User: The target is a bacterial DUF2442 domain-containing protein.

Target sequence: MPSLVAVSALPSYYLQVSYEDGTTGKVNLSHLVGQGVFSAWQDVSFFNQVKVGEFGELTWGQGIDLCPDALYLQLTGKSPEEVFPGSSLNSHA

Starting minibinder sequence: SLPPPPSRRTLEAFKRAVLDFARAHPSYFLDGELKEMFLRLADEGDYVGVARFVKEFPNFWKFILRVIIDETDDEDLREYAEALLEYINQ

Predicted starting complex, target first:
């Protein structure tokens, strides 16, 4: 799976993302705002501080983070099975 | 080479630790497809499949495994999670 190379916040709780294979797109996070830990995003300046973390995750700190592989699958319209077909063949050879 | 096979208890502890991570990090999994793939492999006892899944999705797993290693007091679980991180780098 390609690594995330850049992330930035856009208006209305979207993220712009770029991956090392040239894949880029926008992710809508507005449905999460105000729920549990995501109440912190009600401060838009905090939402805008998103970065790529030490282990390649998207992070705002404070336990608020996103998996870059999950975003990549969503952006490309792929299932995990399309990338990792061995799991769909979890039978004896 | 693949990580040493975990015991059934260690694989179950790993599954529970990943679920605890998911509860603490509710946005991380998005639509949950990667979590569901993991649960299917773990529930079937497919530790080879788990190791291969970890290697294929290193960006998903590096953060999860680091959190598990840092937070667990279960020595067998920590050792298994460390072996999976090592396997990512092979």
């Amino acid at each position: 799976m390609p690594s995330l190379v850049a992330v930035s916040a856009l208006p209305s709780y979207y993220l712009q993302v770029s991956y090392e294979d040239g894949t880029t797109g926008k992710v809508n996070l507005s449905h999460l705002v105000g729920q549990g830990v995501f109440s912190a995003w009600q401060d838009v300046s905090f939402f805008n501080q998103v970065k790529v973390g030490e282990f390649g995750e998207l992070t705002w700190g404070q336990g608020i983070d996103l998996c870059p592989d999950a975003l990549y699958l969503q952006l490309t319209g792929k299932s995990p099975e399309e990338v990792f077909p061995g799991s769909s063949l979890n039978s004896h050879a | 080479s693949l990580p040493p096979p975990p015991s059934r208890r260690t694989l179950e502890a790993f599954k529970r630790a990943v679920l605890d991570f998911a509860r603490a990090h509710p946005s991380y999994f998005l639509d949950g497809e990667l979590k569901e793939m993991f649960l299917r492999l773990a529930d079937e006892g497919d530790y080879v499949g788990v190791a291969r899944f970890v290697k294929e999705f290193p960006n998903f797993w590096k953060f999860i495994l680091r959190v598990i290693i840092d937070e667990t007091d279960d020595e067998d679980l920590r050792e298994y999670a460390e072996a999976l991180l090592e396997y990512i780098n092979q």

All structures and binding effects here are predictions, not measurements, and may be mistaken.

What does the swap R40M do to the binder?

Advisor: It ranks about the same, so the starting design stays. R40, in the binder's second helix, forms a salt bridge with target E81, while methionine gives that up and rests against target S87. The bridge appears dispensable, or else the new contact makes up for it.

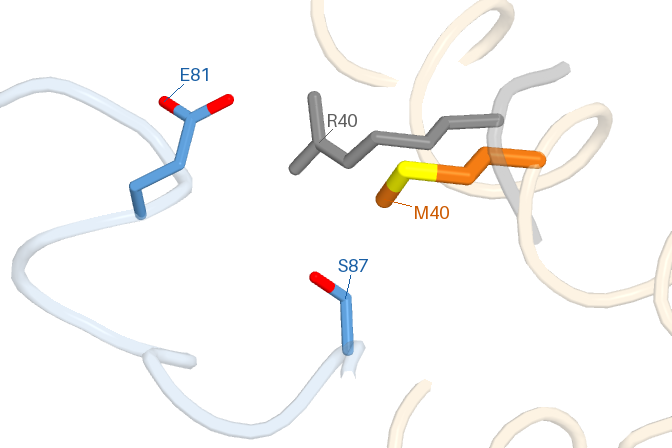
R40M near target E81 and S87, with the old side chain gray, the new one orange and target residues blue. Dashes in these pictures mark polar contacts in a single prediction; some don't hold up in repeat predictions, and the text doesn't count them.

User: What about L30F together with F60L?

Advisor: The calculation favors this pair, and it becomes the best design so far. In a binder loop, L30 touches target A70, whereas the larger phenylalanine also reaches target L29, L32, L66, L71 and Q74, a mostly hydrophobic patch. In the fourth helix, L60 keeps the contact with target C67 and the backbone hydrogen bond to target D69, but no longer lies against D69 as the ring did. This design alone cannot say which swap helps.

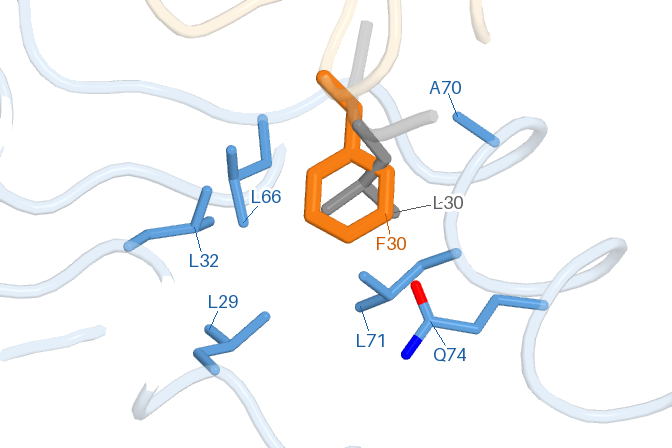
L30F with target L29, L32, L66, A70, L71 and Q74.

User: On that design, how do Y28L, E33L, E44M and L60S fare?

Advisor: Together they rank far worse and are dropped. Binder Y28 sits in a loop and makes backbone hydrogen bonds with target D65 and C67; leucine keeps only the C67 bond. S60 still touches target C67 but loses the backbone bond to target D69. L33 meets target P80 just as glutamate did, and position 44 has no lasting contact either way. The lost backbone bonds are plausible causes, though no single swap can be blamed.

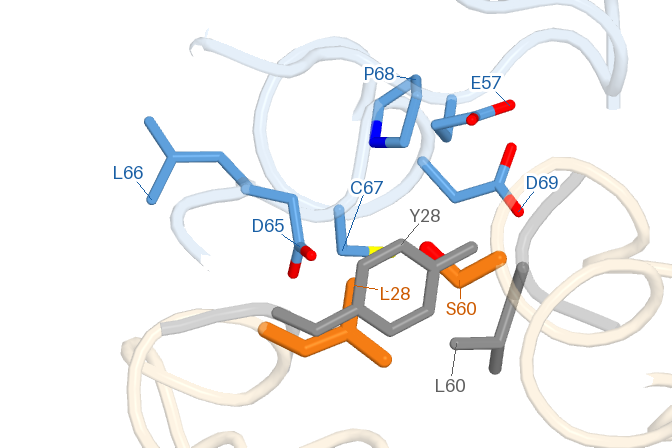
Y28L and L60S with target E57 and D65 through D69.

User: And F53L by itself?

Advisor: It is strongly disfavored, so F53 stays. Both side chains, in the binder's third helix, touch target F84. With leucine, however, binder L34 loses target A70 and binder R40 loses its bridge to target E81. The phenyl ring may suit its aromatic partner better, or may support the surrounding binder surface.

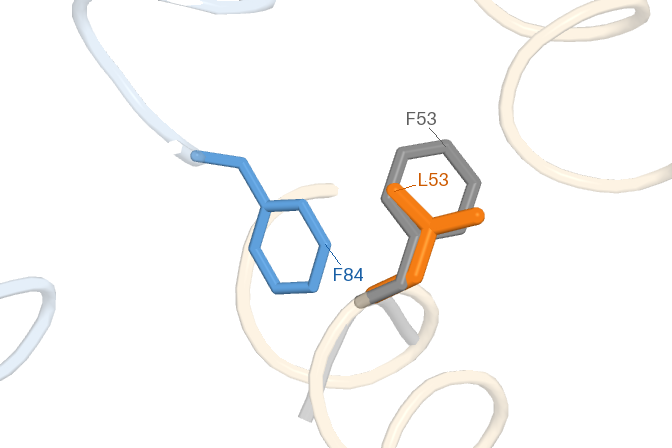
F53L beside target F84.

User: What happens with P26A and Y28V?

Advisor: This design ranks far worse and is set aside. In the best design so far, binder P26 rests on target V37 and binder Y28 lies along target D65, L66 and C67. After the swaps, the binder cannot be placed reliably, so its new contacts are unknown. Losing a rigid proline and a large ring could unsettle this loop.

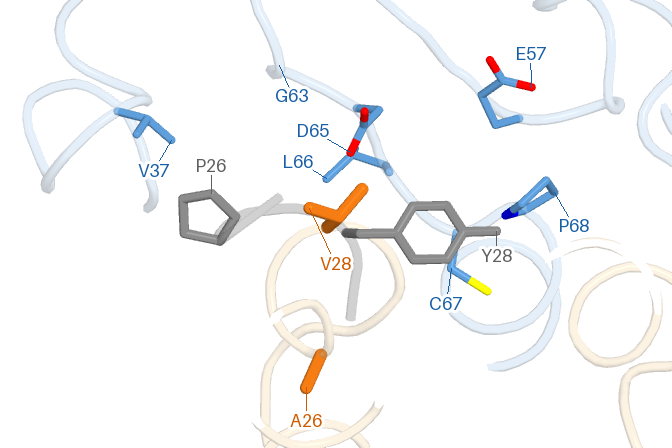
Y28V and P26A laid onto the earlier design's pose, with target V37, E57, G63 and D65 through P68.

User: How does F63L compare?

Advisor: It ranks better and becomes the best design so far. Leucine, in the binder's fourth helix, touches target F55 and E57 just as phenylalanine did, and binder L34 regains a contact with target D69. A less bulky side chain may let the helix settle more comfortably, though the contacts change too little to show that.

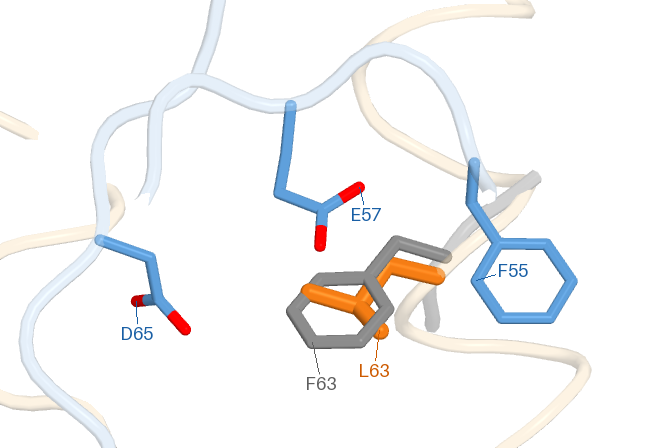
F63L with target F55, E57 and D65.

User: With L63 in place, what comes of R40K, R52F, F57H and N59F?

Advisor: The calculation strongly disfavors the set, and none is kept. Binder N59 hydrogen-bonds to the backbone of target M1 and P2, and to target S3 and D69. Phenylalanine has no polar group for those bonds and merely leans on P2 and S3. H57 gains a hydrogen bond to target D69 but loses the nonpolar contacts F57 made with target V83 and F84. Position 52 moves from target F84 to P85, and position 40 stays marginal. The losses at 57 and 59 look costly, but their effects cannot be separated.

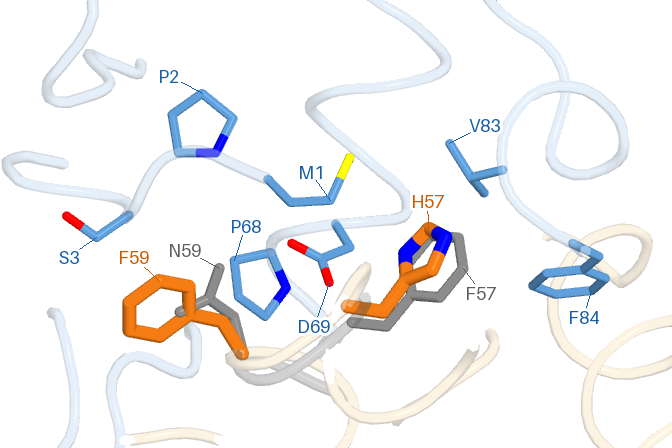
N59F and F57H with target M1, P2, S3, P68, D69, V83 and F84.

User: What about H25Y, S27R, E56I and F57W?

Advisor: These rank far worse and are discarded, with no trustworthy arrangement of the complex to inspect. Beforehand, binder H25 and S27 hydrogen-bond to target D65, binder E56 pairs its backbone with target M1, and binder F57 sits among target M1, D69, V83 and F84. Larger side chains at 25, 27 and 57 might crowd the interface, but that is a guess.

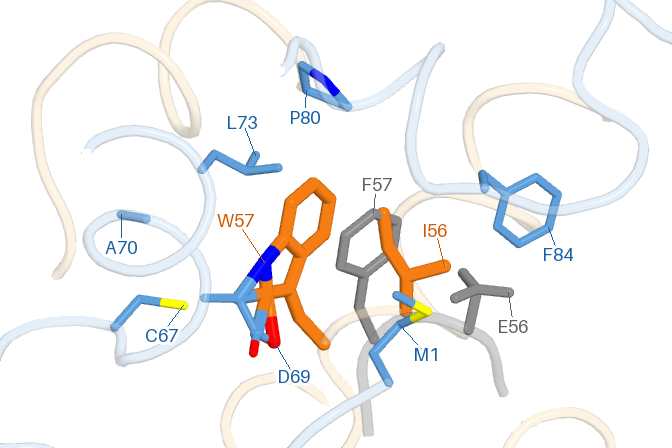
F57W and E56I with target M1, C67, D69, A70, L73, P80 and F84.

User: What does L63K do?

Advisor: The ranking is essentially unchanged, and L63 stays. Lysine keeps the contacts with target F55 and E57 and adds salt bridges to target E57 and D65. Their benefit may be offset by the cost of pulling charged groups away from water. Both lysine and leucine lack the ring of the original phenylalanine, which fits a preference for a slimmer side chain.

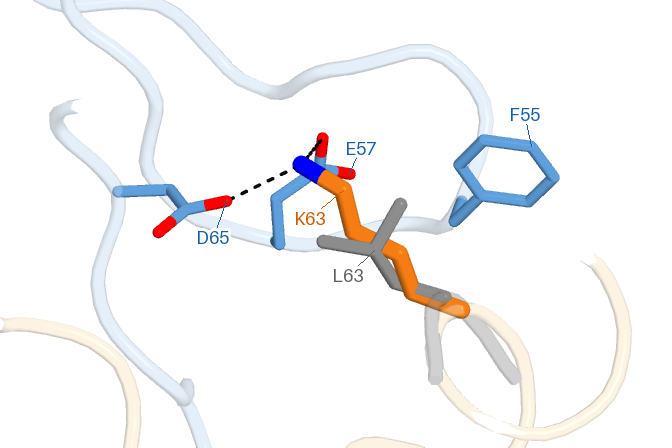
L63K with target F55, E57 and D65.

User: And returning position 30 to leucine, with F30L?

Advisor: The calculation has no real preference, so F30 is retained. Leucine still touches target L66, A70 and L71 but gives up target L29, L32 and Q74. The ring's extra reach therefore seems to add little. That hints that F60L drove the earlier gain, although the comparison is indirect because position 63 has since changed.

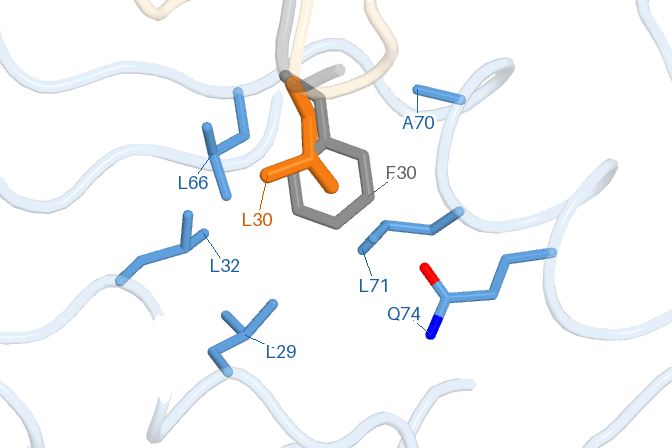
F30L with target L29, L32, L66, A70, L71 and Q74.

User: How does P58N fare?

Advisor: It ranks about level and is not adopted. At the start of the binder's fourth helix, proline and asparagine both just graze target M1 and D69. Either residue can suit the beginning of a helix, which may explain the tolerance.

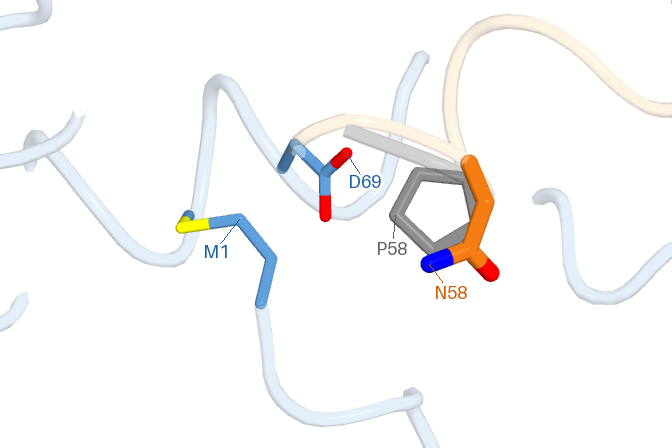
P58N near target M1 and D69.

User: What about Y28M alone?

Advisor: That ranks worse, so tyrosine stays. Methionine still lies along target D65, L66 and C67 and keeps the backbone bond to D65, but the one to C67 disappears. Nearby, binder H25 sits less closely against target D65. A flexible chain probably holds this loop against the target's strand less well than a broad, rigid ring.

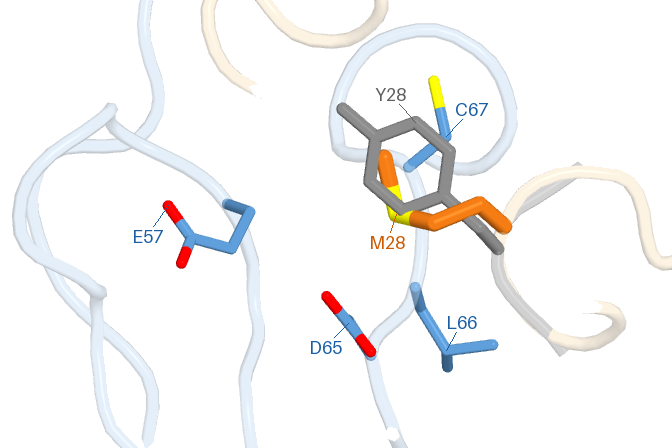
Y28M with target E57, D65, L66 and C67.

User: What is the effect of F53Y?

Advisor: The design ranks far worse and is dropped. Tyrosine still touches target F84, while binder F30 loses target L29 and L32. Those changes hardly explain the result, since F30L loses the same contacts harmlessly. With leucine also disfavored, position 53 seems to need a close fit, with enough bulk but no added hydroxyl.

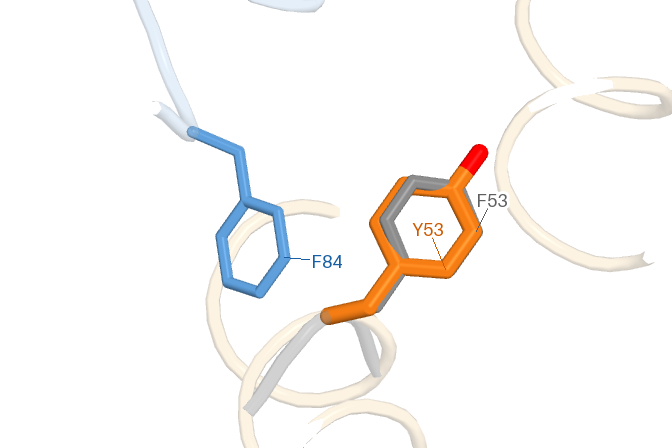
F53Y beside target F84.

User: And L34V?

Advisor: It is heavily disfavored by the calculation, so L34 remains. From the binder's second helix, leucine reaches target D69, A70, L73 and P80, while the shorter valine reaches only P80. It probably leaves a gap against the target's helix, and its branching near the backbone also suits the binder's own helix less well.

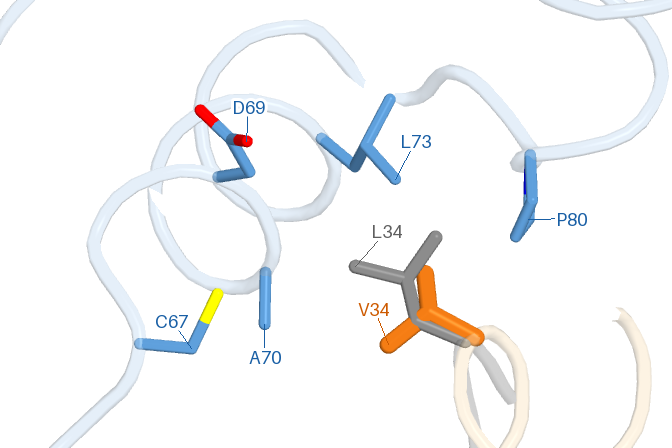
L34V with target C67, D69, A70, L73 and P80.

User: What happens with Y28S?

Advisor: Serine ranks far worse and is not kept. Unlike tyrosine, it has no sustained contact with the target, and the backbone bonds to target D65 and C67 vanish. Binder H25 also lets go of target D65, and binder P26 of target V37, although binder F29 now touches target L66. Those bonds involve the main chain, yet they appear to depend on a large side chain to position the loop.

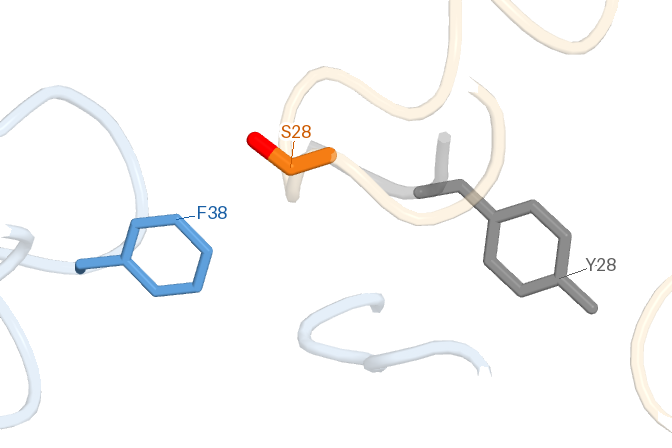
Y28S with target F38, showing the old binder laid onto the new pose.

User: How about A13R with K62R?

Advisor: The pair makes no appreciable difference to the ranking and is left out. Position 13, in the binder's first helix, stays clear of the target with either side chain. At 62, in the fourth helix, arginine keeps lysine's positive charge and likewise only brushes target F55.

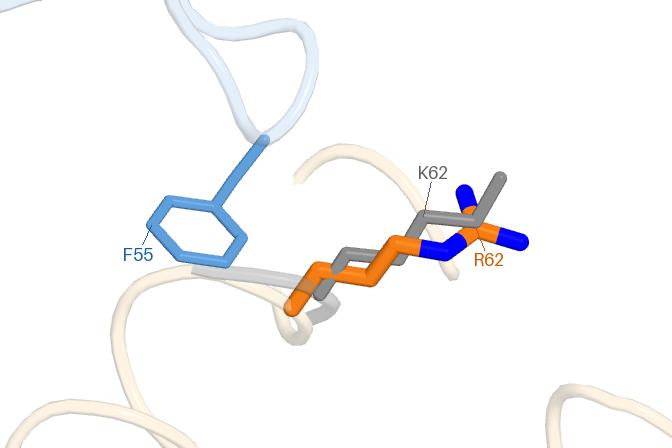
K62R near target F55.

User: And V18F, L41M, E56R and K62R together?

Advisor: This combination ranks better and is kept. In the binder's third helix, R56 preserves the backbone pairing with target M1 and the contact with target F84, and trades nonpolar contact with target V83 for a hydrogen bond to its backbone. Arginine is a good donor for a backbone carbonyl, which glutamate is not. M41 touches target F84 as leucine did, F18 makes no lasting target contact, and R62 skims target S3 and F55. The new bond is a plausible contributor, but no design isolates it.

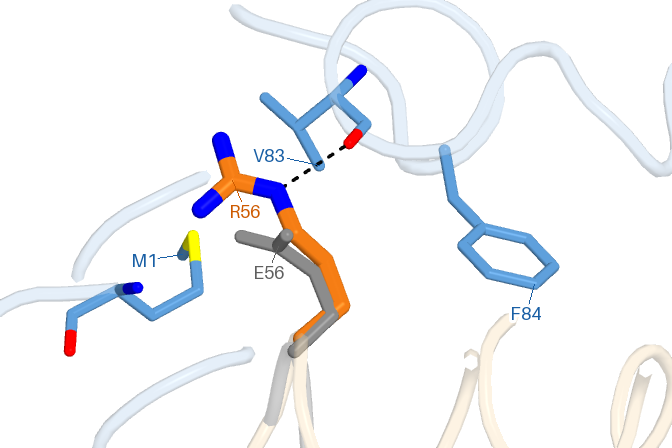
E56R with target M1, V83 and F84.

User: Which design is best overall, and what does this target want from a binder?

Advisor: The last design is best, ranking far better than the start with a confidently predicted interface. It carries V18F, L30F, L41M, E56R, F60L, K62R and F63L.

Final sequence: SLPPPPSRRTLEAFKRAFLDFARAHPSYFFDGELKEMFLRMADEGDYVGVARFVKRFPNLWRLILRVIIDETDDEDLREYAEALLEYINQ

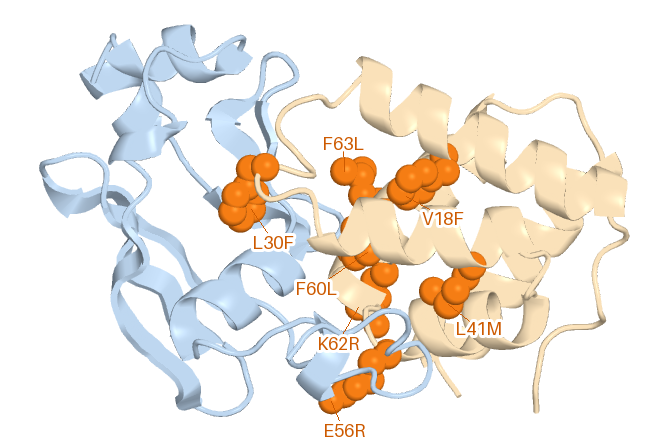
The final complex, with the target pale blue, the binder pale orange and side chains that differ from the start as orange spheres.

The predictions favor tyrosine at binder position 28, holding its loop against target D65 to C67, leucine at 34 to reach target A70 and L73, and phenylalanine at 53 against target F84. Single swaps give the clearest support for these.

Along the binder's fourth helix, they favor leucine over phenylalanine at 63, where lysine does about as well, and probably leucine at 60. Binder position 30 accepts either leucine or phenylalanine on the target's hydrophobic patch. Evidence from combined swaps more tentatively supports keeping the binder's H25, P26 and S27 loop, nonpolar F57 by target V83 and F84, hydrogen-bonding N59 by the target's N-terminus and D69, and R56.

The changes to avoid, on these predictions, are removing the ring at binder position 28, shortening 34, and either shrinking 53 or adding a hydroxyl to it. Salt bridges from binder positions 40 and 63 bring no clear predicted benefit, so close nonpolar fit and backbone hydrogen bonds look like the better priorities.